Engineer: A methionine on a strand, with lysines and an arginine nearby, marks this site on the bacterial EBSC protein. The binder is a 71-residue minibinder.

The target sequence is MSVEKVREYLKQFNKENDIKEMDESTATVELAALALDTEEARIAKSLSFYNGDGAMVIVVAGDAKIDNRKFKDYFGFKARMLSPEDTKKFTGHEVGGVCPFALPDNVKVYLDVSMKRFETMFPACGSGNSAIELTLDELEETSKSNTWIDVCKNW

The starting binder is SLKGRLERLKEEDTRRFFIVLAELILERFGAENPDAQEALKQIGLVLRGEYTADDQADIGDMLIDNFFAND

How do they meet?

Analyst: Every structure and outcome here is computed rather than measured. The binder's fourth helix lies against that methionine, Met81, its third helix forms salt bridges with target Lys78 and Arg80, and the loop between them touches target Pro84 and Val95.

Engineer: Would swapping binder aspartate 55 to methionine be preferred over the starting design?

Analyst: No, neither is predicted to bind better. On the fourth helix, Asp55 rests against target Met81. Methionine keeps that contact and also reaches target Val95, but the added hydrophobic contact brings no evident benefit. The start remains the incumbent, the best design so far, on which each step builds.

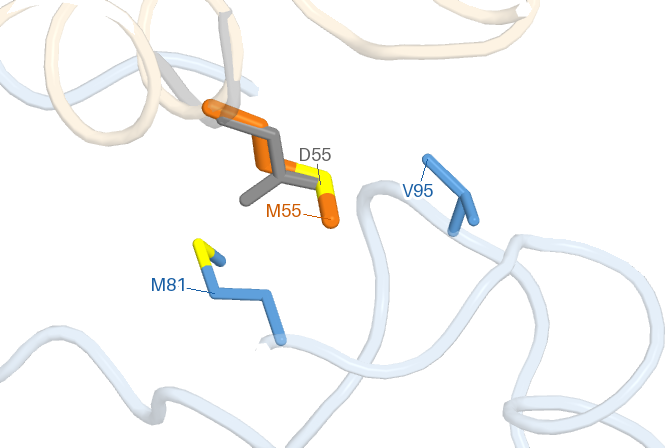
Binder aspartate 55 to methionine, with the old side chain gray, the new one orange, and target Met81 and Val95 blue. These views use one predicted model apiece and draw its polar contacts as dashes; some don't hold up in repeat predictions, and the text doesn't count them.

Engineer: Should leucine 45 to tryptophan bind worse than the incumbent?

Analyst: No, it is expected to bind better. Leu45, on the third helix, only grazes target Ser83 and Pro84, whereas tryptophan packs against both. A broad aromatic face suits a proline ring, which probably explains the gain. Trp45 is carried forward.

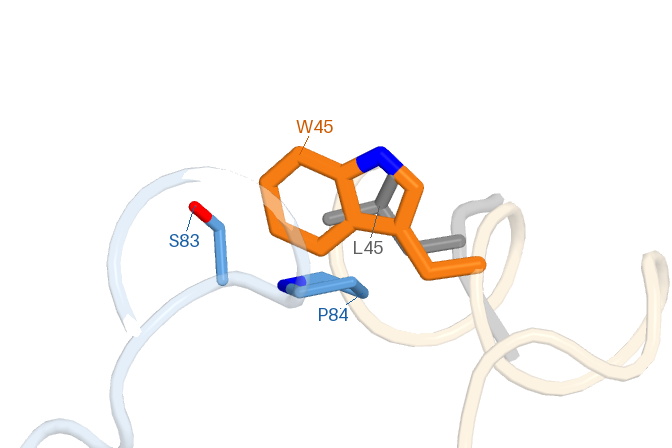
Leucine 45 to tryptophan, with target Ser83 and Pro84.

Engineer: Does aspartate 55 to alanine weaken the interaction?

Analyst: Yes, the predicted interaction weakens. Alanine loses the contact with target Met81 and finds no lasting replacement. Since methionine is tolerated here, the position seems to need enough length to reach the target more than it needs a charge. Asp55 stays.

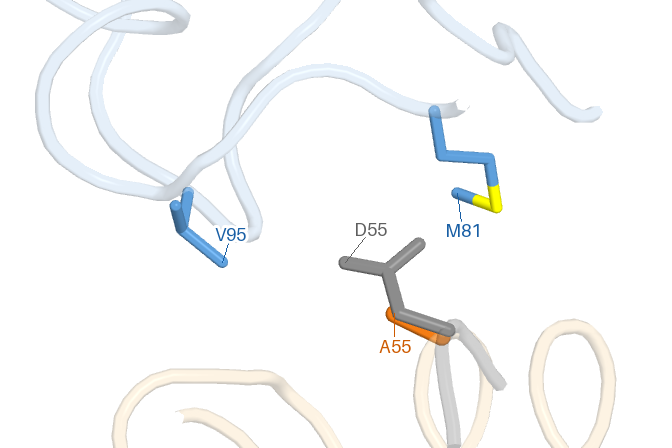
Aspartate 55 to alanine, with target Met81 and Val95.

Engineer: Would glutamate 50 to aspartate be preferred for engaging the target?

Analyst: No, the predictions favor neither. This loop residue leans on target Pro84 at either length, so the shorter acid appears to serve equally well. Binder Met62 also picks up contact with target Ile66 in this comparison, without shifting the outcome. Glu50 is retained.

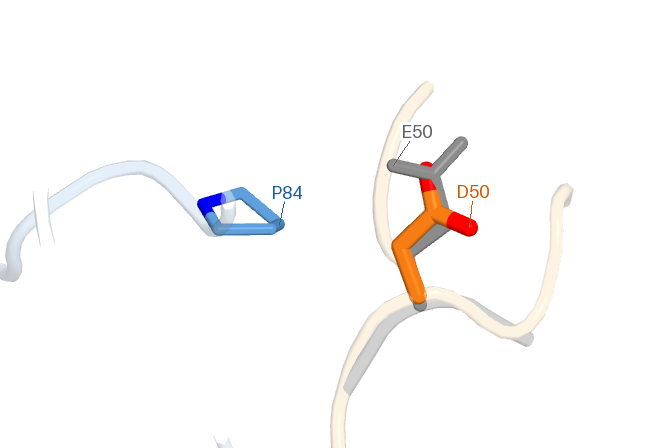
Glutamate 50 to aspartate, beside target Pro84.

Engineer: For deciding what to keep, should glutamine 42 to tyrosine bind worse?

Analyst: No, its modelled binding is better. From the third helix, Gln42 hardly reaches target Met81, while tyrosine lies against it and hydrogen bonds to its backbone. A ring tipped with a hydroxyl can do both jobs. That apparently outweighs two losses, binder Asp58's salt bridge to target Lys45 and binder Met62's backbone hydrogen bond to target Asn68. Tyr42 joins the incumbent.

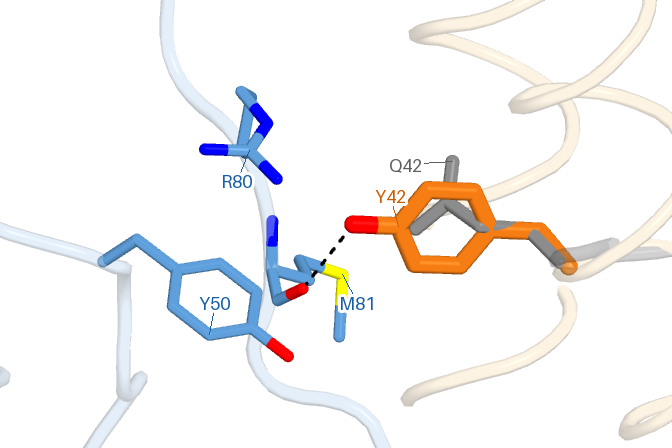
Glutamine 42 to tyrosine, with target Tyr50, Arg80 and Met81.

Engineer: Does glutamate 50 to isoleucine weaken the interaction?

Analyst: Yes, and the predicted loss is large. Isoleucine still touches target Pro84, but its neighbors rearrange. Binder Thr52 gives up target Val95 and binder Asp55 gives up target Met81, while binder Tyr51 and Asp58 take over those respective contacts. A branched, hydrophobic side chain may disturb how the loop sits. The swap is dropped.

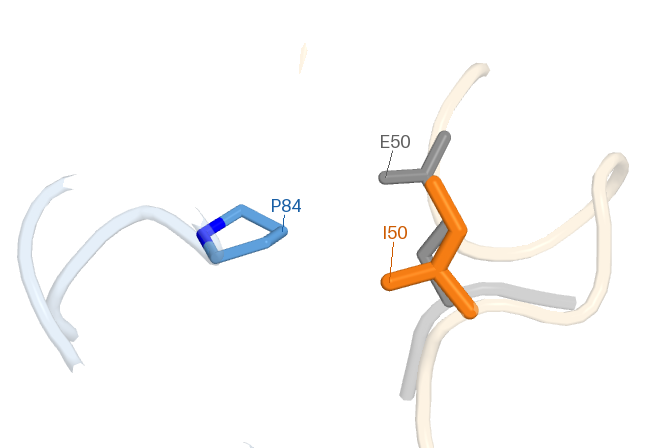
Glutamate 50 to isoleucine, beside target Pro84.

Engineer: Would tryptophan 45 to isoleucine be preferred over the incumbent?

Analyst: No, the incumbent is predicted to bind better. Isoleucine keeps target Pro84 but loses Ser83. Binder Glu50 also leaves Pro84 and binder Asp65 loses its hydrogen bond to target Asn68, although binder Glu38 gains a salt bridge to target Lys78. With leucine and isoleucine both behind tryptophan, hydrophobicity alone seems insufficient without the broad ring. Trp45 stays.

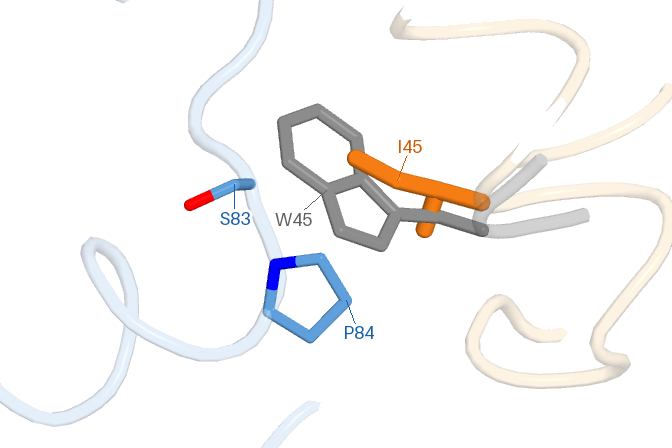
Tryptophan 45 to isoleucine, with target Ser83 and Pro84.

Engineer: Should glutamate 38 to aspartate bind the target worse?

Analyst: No, it is expected to bind about the same. Either acid on the third helix forms a salt bridge with target Arg80, whose long, flexible side chain can probably absorb the difference in reach. The incumbent keeps Glu38.

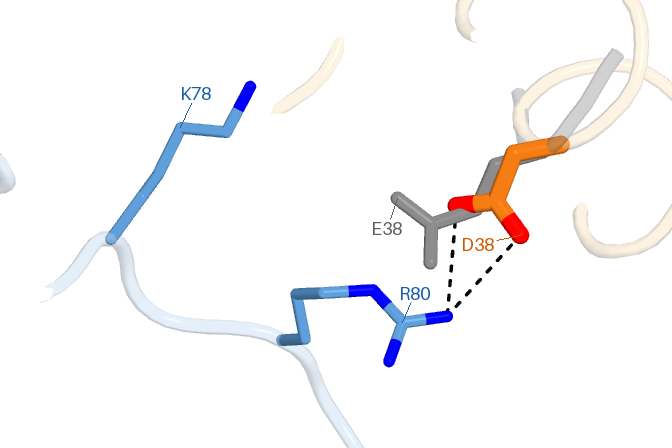
Glutamate 38 to aspartate, with target Lys78 and Arg80.

Engineer: Does aspartate 65 to glutamine weaken the interaction?

Analyst: No, the computed interaction tightens. Asp65, on the fourth helix, hydrogen bonds to target Asn68 and pairs with target Lys153. Glutamine gives up that salt bridge, packs against Asn68 and hydrogen bonds to the target backbone at Ile66 and Asn68. Its longer, neutral side chain may fit this patch better, and an amide can donate hydrogen bonds as well as accept them.

Elsewhere, binder Glu38 and Asp58 gain salt bridges to target Lys78 and Lys45 respectively. Target Lys65 loses its bridge to binder Asp61 and sits near the like charge of binder Lys10. No single contact clearly accounts for the gain. Gln65 is carried forward.

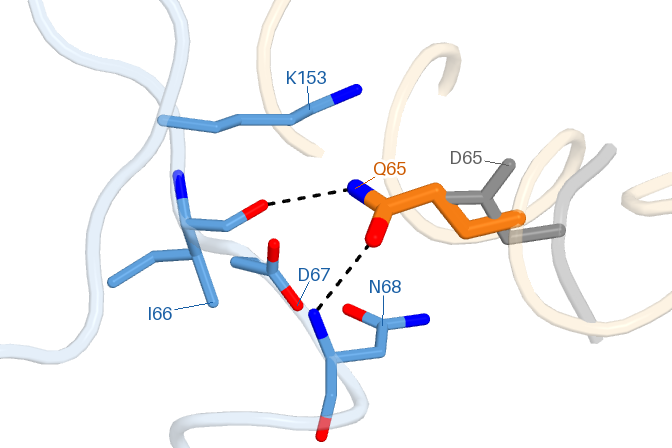
Aspartate 65 to glutamine, with target Ile66, Asp67, Asn68 and Lys153.

Engineer: Would aspartate 54 to glycine be preferred at this step?

Analyst: No, neither comes out ahead in the predictions. Asp54, on the fourth helix, sits against target Thr28 and Val29 and hydrogen bonds to the Val29 backbone. Glycine merely brushes target Ala27 and Thr28, while binder Gln65 gains contact with target Lys153. The aspartate's contacts look dispensable or compensated, but with nothing gained, Asp54 stays.

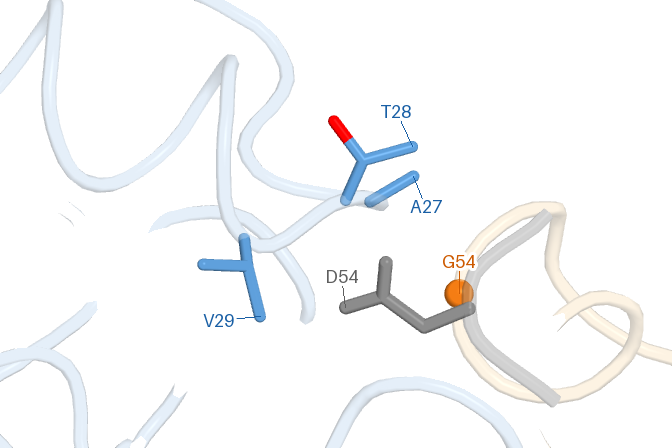
Aspartate 54 to glycine, with target Ala27, Thr28 and Val29.

Engineer: Should glycine 4 to arginine bind worse than the incumbent?

Analyst: No, predicted binding is about the same. This position is on the first helix, and neither residue holds a contact with the target, so the added bulk and charge presumably have little to act on. Gly4 remains.

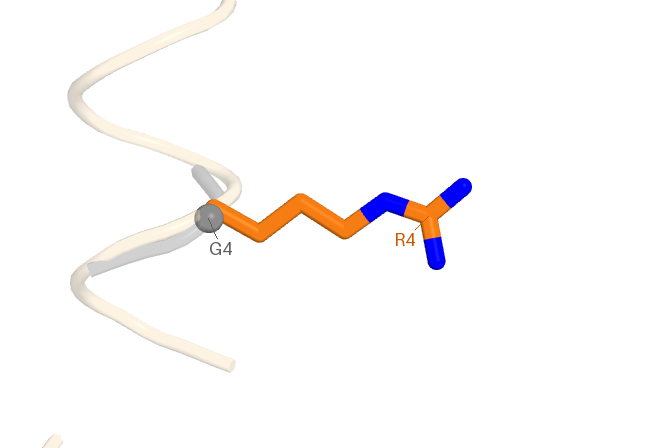
Glycine 4 to arginine, with no target residue near enough to draw.

Engineer: Does glutamine 65 to tyrosine weaken the interaction?

Analyst: No, the modelled interaction is essentially unaffected. Tyrosine trades glutamine's hydrogen bonds for packing across target Asn68, Arg69 and Lys78. Binder Asp58 now touches target Ile66 and bonds to its backbone, and binder Asp61 makes a backbone hydrogen bond to Asn68. Binder Lys10 is no longer close to target Lys65, but binder Asp35 and Glu38 lose their bridges to Lys78.

These changes may cancel. Both glutamine and tyrosine are neutral and lie against Asn68, which could be what matters here. Gln65 is retained.

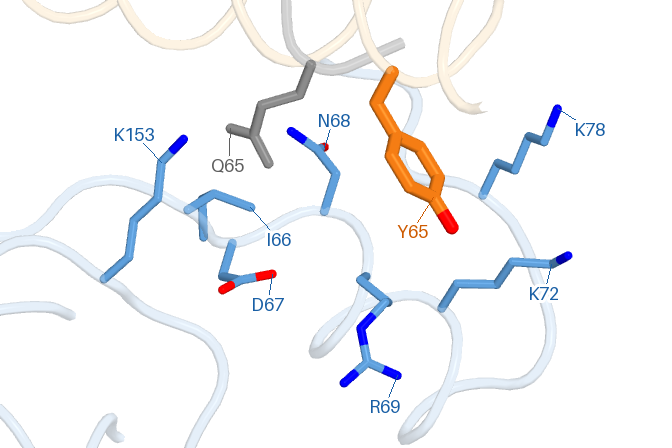
Glutamine 65 to tyrosine, with target residues including Ile66, Asn68, Arg69 and Lys78.

Engineer: Would threonine 52 to glutamate be preferred for engaging the target?

Analyst: No, the incumbent is predicted to bind far better. Thr52, in the loop, nestles against target Val95. The glutamate variant cannot be placed reliably on the target, so its contacts are unknown. A longer, charged side chain plausibly fits poorly beside that hydrophobic valine, though this is only inference. Thr52 stays.

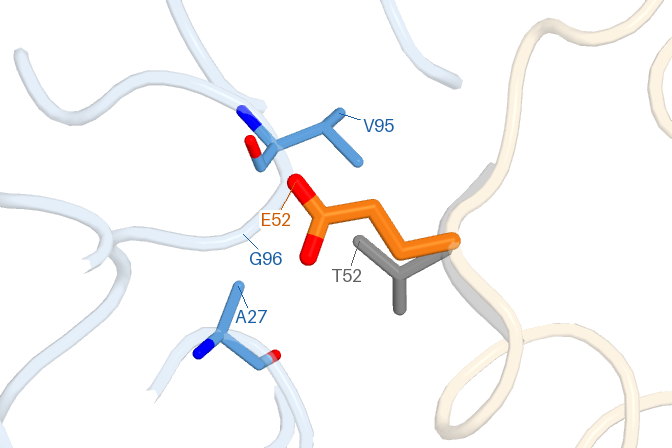
Threonine 52 to glutamate, laid onto the earlier design's pose, with target Ala27, Val95 and Gly96.

Engineer: Should aspartate 35 to glycine bind worse?

Analyst: Yes, it is expected to bind worse than the incumbent. Asp35, on the third helix, forms a salt bridge with target Lys78, whereas glycine makes no stable contact. Binder Met62 also loses its packing against target Asn68. The missing charge pair is a likely cause, and glycine may loosen the helix too. Asp35 is kept.

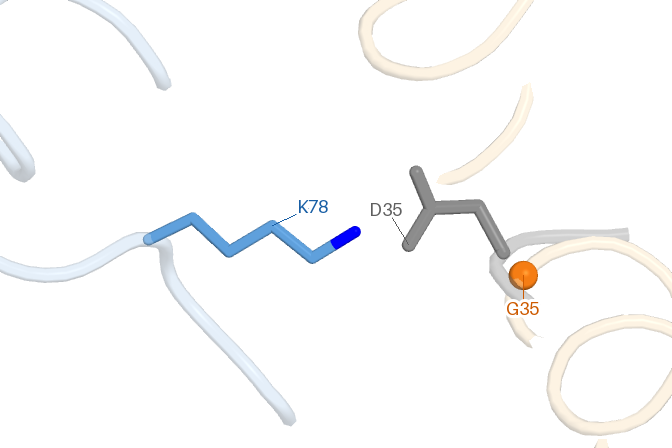
Aspartate 35 to glycine, beside target Lys78.

Engineer: Does glutamate 50 to glutamine weaken the interaction?

Analyst: No, the predicted interaction hardly changes. Glutamine rests on target Pro84 as glutamate does, so the charge appears unnecessary. With aspartate also tolerated and isoleucine heavily disfavored, polarity or side-chain shape seems to count instead. Glu50 remains.

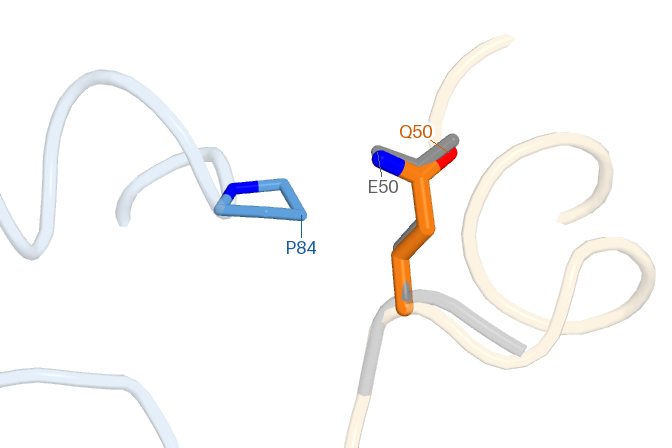
Glutamate 50 to glutamine, beside target Pro84.

Engineer: Would alanine 57 to lysine be preferred over the incumbent?

Analyst: No, their computed binding is about equal. On the fourth helix, either residue only skims target Lys65. Two lysines might repel, but these probably have room to avoid each other. Ala57 stays.

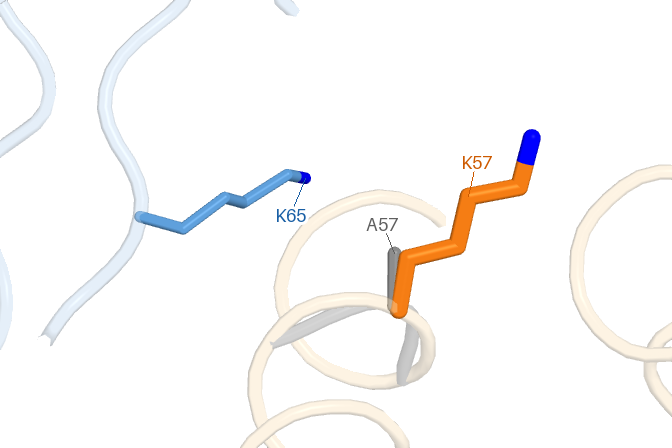
Alanine 57 to lysine, beside target Lys65.

Engineer: Which design comes out best overall?

Analyst: The one combining leucine 45 to tryptophan, glutamine 42 to tyrosine and aspartate 65 to glutamine. It is predicted to bind far better than the start, and its interface is modelled with confidence.

Its sequence is SLKGRLERLKEEDTRRFFIVLAELILERFGAENPDAQEALKYIGWVLRGEYTADDQADIGDMLIQNFFAND

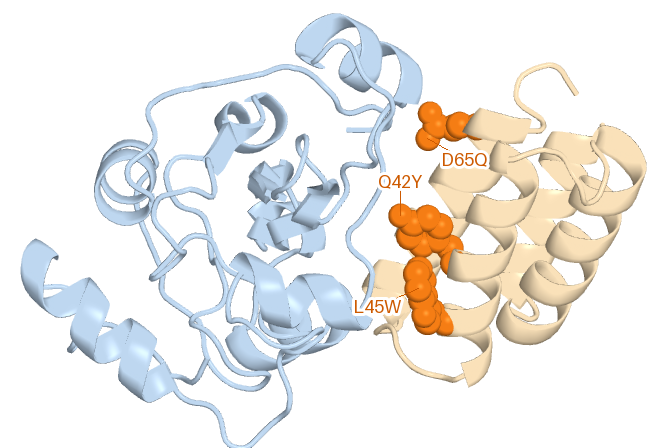
The whole final complex, with the target pale blue, the binder pale orange, and side chains that differ from the start as orange spheres.

Engineer: So what does this target want from a binder?

Analyst: The predictions favor aromatic side chains along the target stretch from Met81 to Pro84, with binder Tyr42 against Met81 and its backbone and binder Trp45 over Ser83 and Pro84. They also favor a neutral residue at binder position 65 that packs against target Asn68, an acid at 35 facing target Lys78, enough length at 55 to reach Met81, a polar residue at 50, and threonine at 52 against target Val95.

Binder Tyr51 and Met62 also sit in the modelled interface, the first at target Leu82 to Pro84 and the second among target Phe49, Ile66, Asn68 and Met81, though no swap tests them. Binder positions 4, 38, 54 and 57 tolerate the swaps tried.

The predictions argue against trimming binder position 35 to glycine, 55 to alanine or 45 to a smaller aliphatic residue. They argue most strongly against isoleucine at 50 or glutamate at 52, both in the loop between the contacting helices.